Q: The target is a DUF2935 domain-containing protein from an unclassified Cohnella: MLNSTSIRPWEEHRFWVEILQDHAYFVRDHLAAPETSAIQIAQFHINAFQMLLDHLNEVEQTANHSSQQIIAFSRMVLPVAEGYYQFEGNLQRLRIANKINLNLSPTYLNGTLNENQEYLRILAFTVEGRPPEPLPLVDLMDLWLEDQLGHAILLVNVLDPAEFGARERSERHAQVFRALFTQNEIVRGYLRFTSPNFPVHIKLARDTLESCALIKPSFLDNIQLPSDPPVI

The starting binder is a nanobody, numbered sequentially rather than by an antibody scheme: QVQLQESGGGLVQAGGSLRLSCAGSGRTSDIYAMAWFRQAPGKEREFVSSIFLSTGMAVYRDSVKGRFTIARDNAANAVYLQMNSLKPEDTAVYYCAALGKDPAFLYWGQGTQVTVSS

The predicted pose of the binder on its target:
């Protein structure tokens, strides 16, 4: 179980809003030019997330969840994150139906939708001035492993064949993330009768973070893992 | 379905002011944000300002920040754009837009002309 008391609400909001803004940029940039309506909706959310980041810069970085600044910010974010969630859900539906020219797979959008959904879960607590309930480690690992696998596969598909070294590295990362994802599902099965702090669970979390850091180094700045297993 | 009707455009001298209005009708309960865009002749439509209806959070294009103010009247399902210190480069057709949540869709008005003379 992750220790949420070590992550300040300011840092958590910055992490998630930046991720959602990055998704909106990526969606905008992978829509074909004639998809003007969808491009404008993506751009709308990019601008809204930027305004939220600008507002966040004026919030006290050490404020706790009960701070009125944090509560007000959470209430400001919620409709934007909800609107973006629905937008990506509609894009996924259209992409599955082959009714939109978007160079992102429906499986990639599962990953970004799952991340948005986790932030919405967090926001349900922070709008009330409460710390979020911790996400169980295997659920957290599922979230990030599926995302990283999708990014690695996407990178393989967009790299020029002449970039052979970069393609090989991306394929190796995809294989690593697929293996880690499978291991996480096996470990999820073990949790019926074992604690989440068993060494295999901690090793899986560390292996995942190391693999994520190779792709997005700032990811480590916002993820906390137990440093010591509890004494039985 | 949502219908949007803009009004308040016209001709104004540089440095002057105009107030645009946009009234929404139809299935407006799903709308969570409203916005203004503009399009000058030969240019692409560009974002000007938006407002999130539940919070009143406003977003502005940098070039209009401090000069334009967006406001909402929740009871009237309307938004307003107060445009002060107008410049010739603000000359454009101004479009109202409304962003629906379910399904996520961007509804457009027909536009109102704003012309700023030097």
């Amino acid at each position: 179980m992750l220790n949420s008391t070590s992550i300040r609400p300011w840092e958590e909001h910055r992490f998630w809003v930046e991720i959602l803004q990055d998704h909106a940029y990526f969606v905008r940039d992978h829509l074909a030019a004639p998809e003007t309506s969808a491009i404008q909706i993506a751009q709308f959310h990019i601008n809204a997330f930027q305004m939220l980041l600008d507002h966040l810069n004026e919030v006290e970085q050490t404020a706790n969840h009960s701070s009125q600044q944090i509560i007000a910010f959470s209430r400001m974010v919620l409709p934007v994150a909800e609107g973006y969630y629905q937008f990506e859900g509609n894009l996924q539906r259209l992409r599955i139906a082959n009714k939109i020219n978007l160079n992102l797979s429906p499986t990639y959008l599962n990953g970004t939708l799952n991340e948005n959904q986790e932030y919405l879960r967090i926001l349900a607590f922070t709008v009330e001035g409460r710390p979020p309930e911790p996400l169980p480690l295997v659920d957290l690992m599922d979230l990030w492993l599926e995302d990283q696998l999708g990014h690695a596969i996407l990178l393989v598909n967009v790299l020029d064949p002449a970039e052979f070294g970069a393609r090989e590295r991306s394929e190796r990362h995809a294989q690593v993330f697929r293996a880690l994802f499978t291991q996480n599902e096996i470990v999820r099965g073990y949790l019926r009768f074992t604690s989440p702090n068993f060494p295999v669970h901690i090793k899986l979390a560390r292996d995942t973070l190391e693999s994520c850091a190779l792709i997005k180094p700032s990811f480590l700045d916002n993820i906390q893992l137990p440093s010591d297993p509890p004494v039985i | 379905q949502v219908q949007l009707q803009e009004s308040g455009g016209g001709l104004v001298q540089a440095g002057g002011s105009l107030r645009l209005s946009c009234a929404g009708s139809g299935r407006t309960s799903d709308i969570y944000a409203m916005a203004w865009f503009r399009q000058a002749p030969g240019k692409e439509r560009e974002f000007v300002s938006s407002i999130f209806l539940s919070t009143g959070m406003a977003v502005y294009r940098d070039s209009v920040k401090g000069r334009f103010t967006i406001a909402r009247d929740n009871a009237a399902n309307a938004v307003y754009l107060q445009m002060n210190s107008l410049k010739p480069e603000d000359t454009a057709v101004y479009y109202c837009a409304a962003l629906g949540k379910d399904p996520a869709f961007l509804y457009w008005g027909q536009g109102t002309q704003v012309t700023v003379s030097s």

Where do they meet?

A: On a helical, largely hydrophobic target surface that includes Ile41, Phe44, Met76, Val80 and Phe87, with all three CDR loops taking part. The structures and outcomes here are computed predictions, not measurements, and real binding may differ.

Q: With the starting design as the reference, would the V59L, L99W, D102T variant be preferred?

A: No, the reference is predicted to bind far better. Its Val59 in CDR2 rests against target Asn47, Ala48 and Met51, and Leu99 in CDR3 against target Ile41 and Phe44, while its Asp102 has no steady partner. The variant cannot be placed reliably. Tryptophan may be too bulky, but the trial does not isolate it.

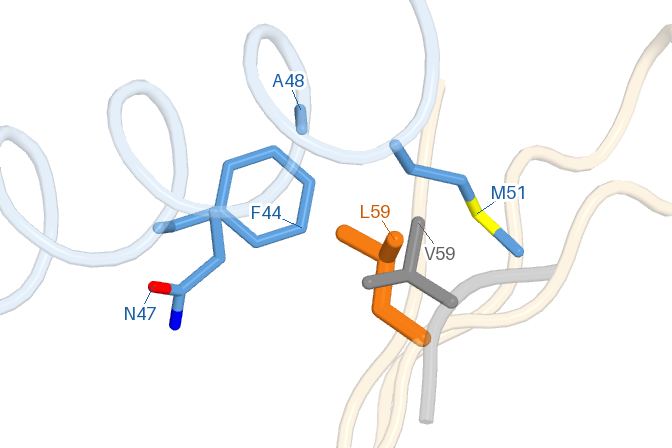
V59L, with the old side chain gray, the new one orange, and target Phe44, Asn47, Ala48 and Met51 blue. The close-ups each come from a single predicted structure, whose polar contacts are dashed; the description keeps to bonds found in a majority of the models.

Q: Is T55N with A58T an improvement or a regression?

A: A predicted regression. In CDR2, position 55 trades packing against target Pro79 for a hydrogen bond to the target's Arg75 backbone, and position 58 loses a faint contact with target Met51. The bond may not repay those losses.

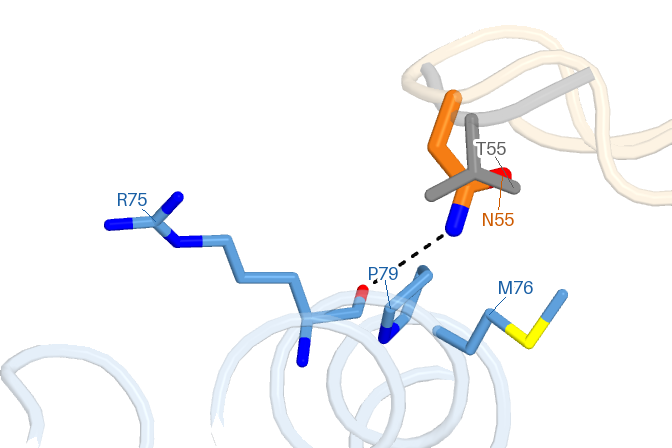
T55N beside target Arg75, Met76 and Pro79.

Q: Rate A35K, F52D and A104G together: helps, hurts, or neutral?

A: Hurts badly, by prediction, leaving no dependable pose. In the reference, binder Phe52 covers target Phe44, Ala48 and Val80, binder Ala35 grazes that same phenylalanine, and binder Ala104 meets target Phe87 and Asn90. Burying two charges in such an oily patch is probably costly.

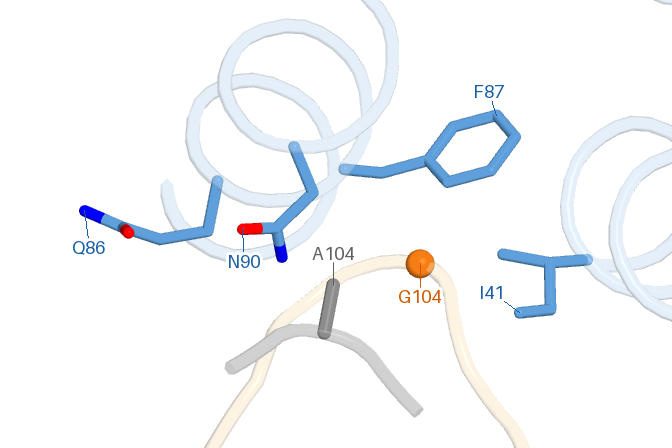
A104G, laid onto the reference pose, with target Ile41, Gln86, Phe87 and Asn90.

Q: How do Y32S and F105Y affect recognition of the target?

A: Predicted recognition suffers. Tyr32 in CDR1 hydrogen-bonds to target His45 and lies against target Gly83, and the short serine keeps neither contact. Binder position 105 only brushes target Ile41 with either ring, so Y32S is the likelier cause.

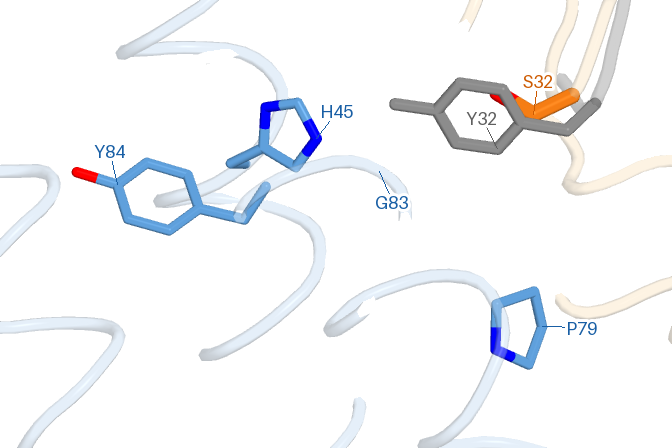
Y32S with target His45, Pro79, Gly83 and Tyr84.

Q: Would the T55N, A58T, P103G variant be preferred over the reference?

A: No, neither is expected to bind better, so the reference stays. Binder Asn55 again bonds to the target's Arg75 backbone, and Thr58 retains a light touch on target Met51. In CDR3, Pro103 skims target Asn90 and Arg93, whereas glycine skims Ile41, Gln86, Phe87 and Asn90. P103G seems to offset the other two, perhaps by loosening the loop.

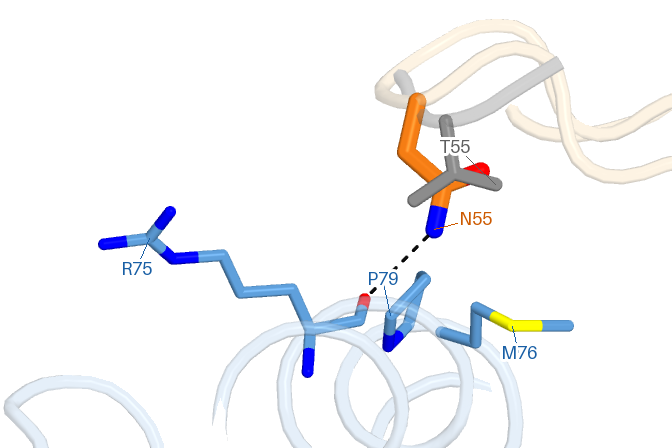
T55N near target Arg75, Met76 and Pro79.

Q: In terms of binding, is Y32H with F52I an improvement or a regression?

A: A large predicted regression, with no trustworthy placement. The binder gives up both the tyrosine that bonds to target His45 and the phenyl ring spanning target Phe44, Ala48 and Val80. The smaller replacements may not fill those spaces.

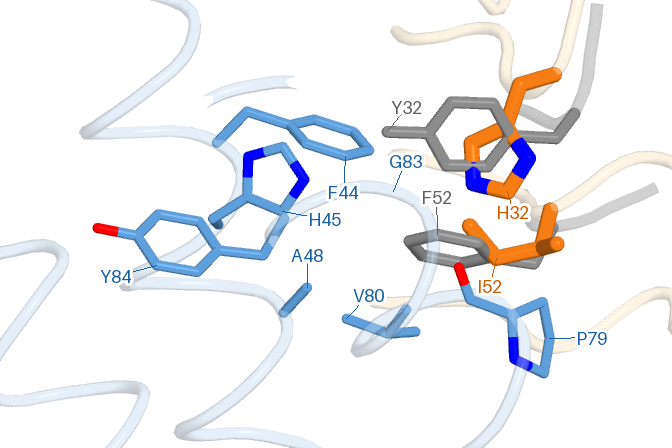
F52I and Y32H with target Phe44, His45, Ala48, Val80 and Gly83.

Q: Does P103T with F105P help, hurt, or make no difference?

A: It hurts predicted binding. Binder Thr103 sits more firmly against target Arg93 than proline does, but target Ile41 loses both its packing with binder Leu99 and its faint contact with position 105. Moving the proline may reshape CDR3.

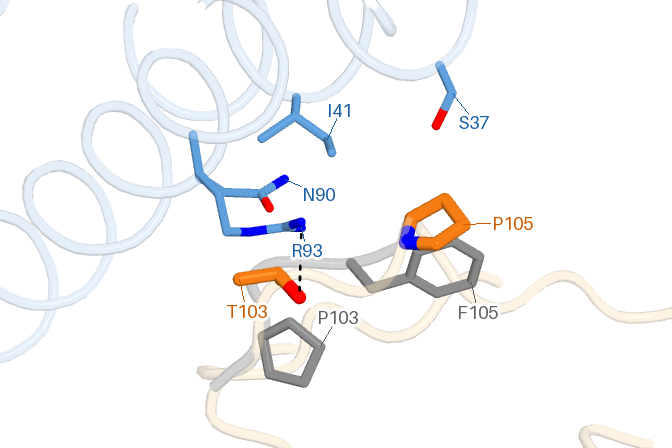
P103T and F105P with target Ser37, Ile41, Asn90 and Arg93.

Q: What do M57L and A104M do to recognition?

A: Predicted recognition improves, and this variant becomes the reference. Leu57 in CDR2 keeps target Leu52 and Met76 but lets go of Val80. In CDR3, where alanine meets target Phe87 and Asn90, Met104 reaches target Ile41, Gly83, Gln86 and Phe87. Its long, flexible side chain plausibly fills spare room, though neither substitution is tested alone.

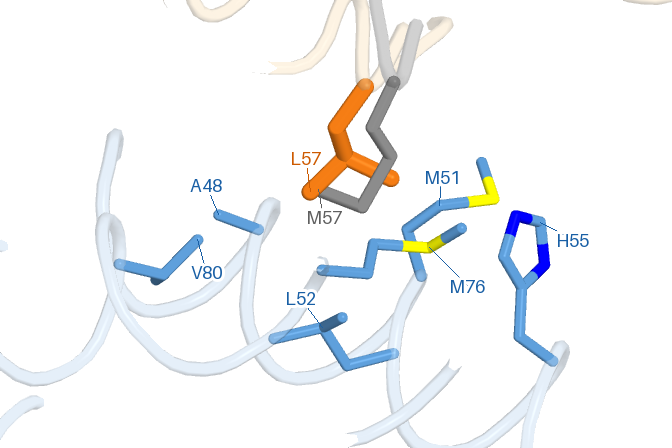
M57L among target Ala48, Met51, Leu52, His55, Met76 and Val80.

Q: Would adding S54E, T55N and P103G be preferred?

A: No, the reference binds far better in the prediction. Binder Glu54 loses serine's light contact with target Pro79, while Asn55 bonds to the target's Met76 backbone. CDR3 rearranges: Lys101 leaves target Gln86, and Met104 swaps target Ile41 and Gly83 for Asn90 and Leu91, possibly a poorer seat.

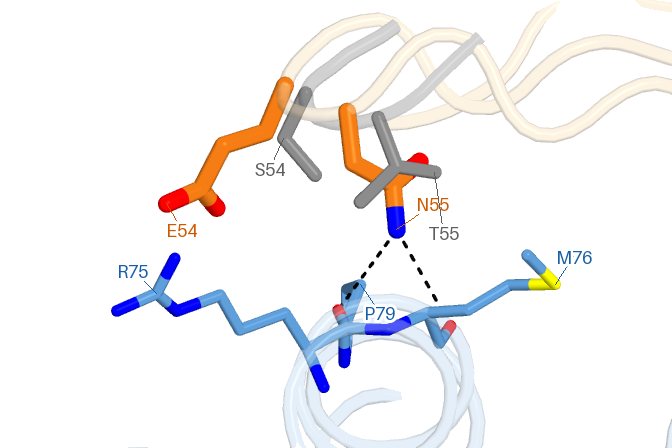
T55N and S54E beside target Arg75, Met76 and Pro79.

Q: On this reference, are T55N, A58T and P103G an improvement or a regression?

A: A computed regression, although the same set is neutral on the starting design. Binder Asn55 bonds to the backbone of target Arg75 and Met76, but Lys101 and Met104 in CDR3 lose the same contacts as in the previous trial. Loosening the loop may cost more once there is a methionine to displace.

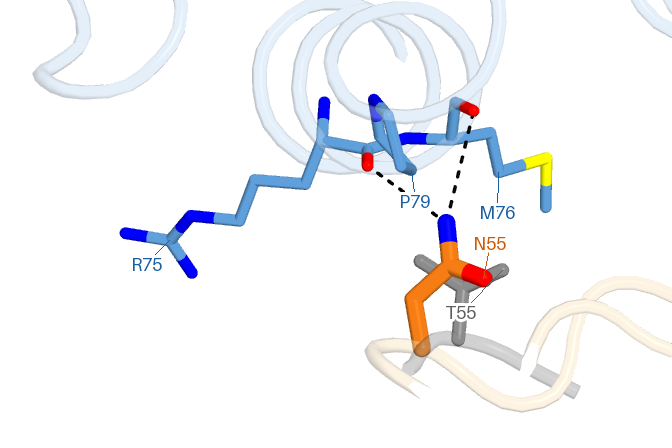
T55N with target Arg75, Met76 and Pro79.

Q: Rate Y32D, S50W and L57F: helps, hurts, or neutral?

A: Hurts greatly, the prediction says, and no reliable pose emerges. The binder loses the tyrosine that bonds to target His45. Larger rings also replace its Ser50, against target Phe44, and its Leu57, against target Leu52 and Met76, so crowding is plausible.

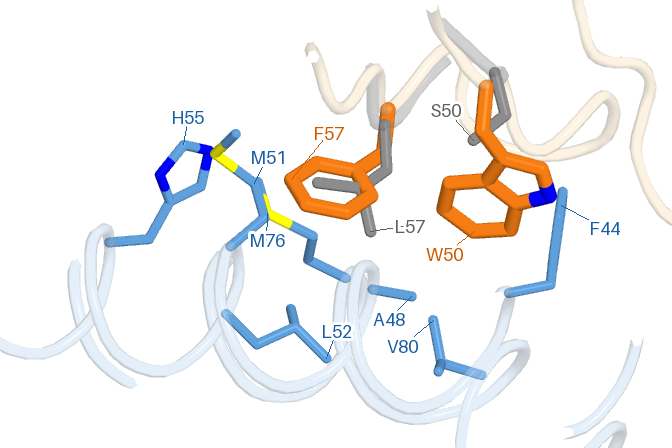
L57F and S50W, laid onto the reference pose, with target Phe44, Ala48, Leu52 and Met76.

Q: How does recognition respond to just A58T and P103G?

A: It is expected to suffer. Binder position 58 still grazes target Met51. Framework Phe37 and Phe47 gain contacts with target Gln40 and Phe44 respectively, yet binder Lys101 again leaves target Gln86, and Met104 leaves target Ile41 and Gly83. P103G is common to these rearrangements, making it the likely trigger.

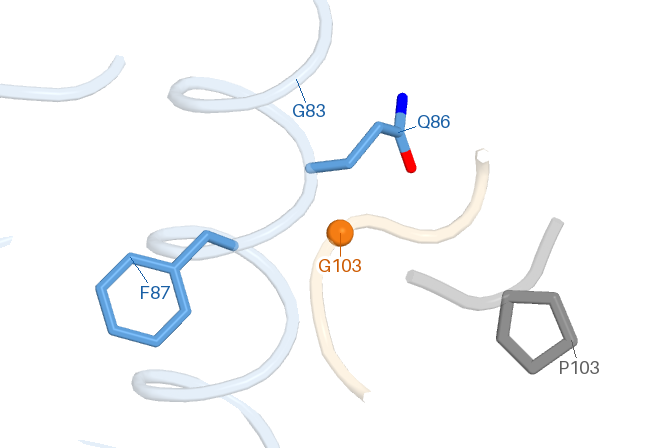
P103G, with the reference laid onto the variant's pose, near target Gly83, Gln86 and Phe87.

Q: Would the M104F, L106M variant be preferred for engaging the target?

A: No, modelled binding strongly favors the reference. Binder Phe104 keeps target Ile41 and Phe87 but exchanges Gly83 and Gln86 for Ala38 and Asn90. Binder Met106 still meets target Ile41, while Leu99 no longer does. A rigid ring may fit less well than pliable methionine.

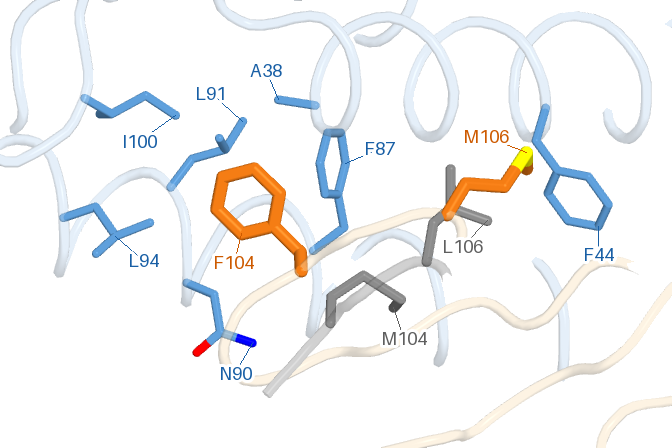
M104F and L106M with target Ala38, Phe44, Phe87 and Asn90.

Q: Is the A33V, S50I, P103D variant an improvement or a regression?

A: A large regression in predicted binding. Binder Val33 and Ile50 still meet target Phe44, and Asp103 only grazes target Asn90, but the nanobody shifts. Its Phe52 leaves target Phe44 and Ala48, its Tyr32 loses the hydrogen bond, and its Asp62 nears the like-charged target Asp54. The branched side chains may wedge it out of position.

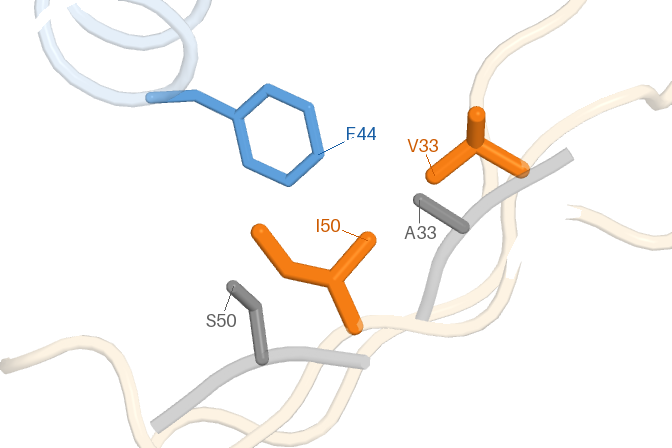
S50I and A33V beside target Phe44.

Q: Rate T55N, P103G and F105P: helps, hurts, or neutral?

A: Helps greatly, by prediction, and all three are kept. Binder Asn55 replaces packing on target Pro79 with bonds to the backbone of target Arg75 and Met76. In CDR3, Gly103 brushes target Ile41 and Phe44, and Pro105 has no steady partner. The nanobody resettles, bringing its Phe47 onto target Phe44 and its Asp102 onto target Gln86 and Phe87, while its Tyr32 and Ala33 lose their contacts. Each substitution also appears in a losing variant, so the benefit seems to depend on context, perhaps with glycine permitting a loop shape that proline holds.

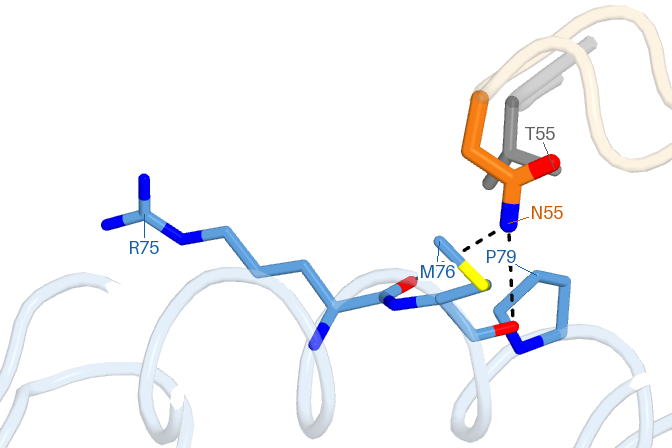
T55N alongside target Arg75, Met76 and Pro79.

Q: Which design comes out best overall?

A: The one carrying T55N, M57L, P103G, A104M and F105P, predicted to bind far better than the start: QVQLQESGGGLVQAGGSLRLSCAGSGRTSDIYAMAWFRQAPGKEREFVSSIFLSNGLAVYRDSVKGRFTIARDNAANAVYLQMNSLKPEDTAVYYCAALGKDGMPLYWGQGTQVTVSS

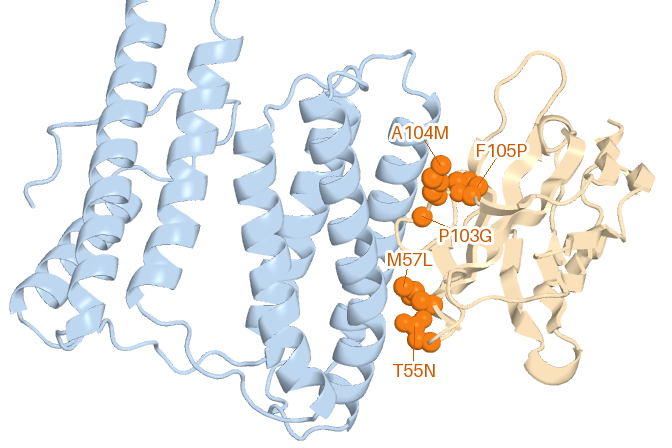
The final complex, with the target pale blue, the binder pale orange and the substituted side chains as orange spheres.

Q: What does this target want from a binder?

A: The predictions favor hydrophobic cover for target Phe44, supplied by binder Phe47, Phe52 and Leu99. Around that, they favor nonaromatic, oily side chains: Leu57 against target Leu52 and Met76, Val59 against target Asn47 and Ala48, and Met104 against target Ile41.

Polar groups complete the interface. Binder Asn55 bonds to target backbone, Asp102 bonds to target Asn90, and framework Lys65 forms a salt bridge with target Asp54. In CDR3, Gly103 and Pro105 are favored together, alongside Asn55 and Met104.

The predictions disfavor variants with charge or extra bulk near target Phe44, those lacking binder Phe52 or placing a ring at 104, and, in the earlier pose, those replacing binder Tyr32. Every trial combines substitutions, so these single-position preferences remain inferences.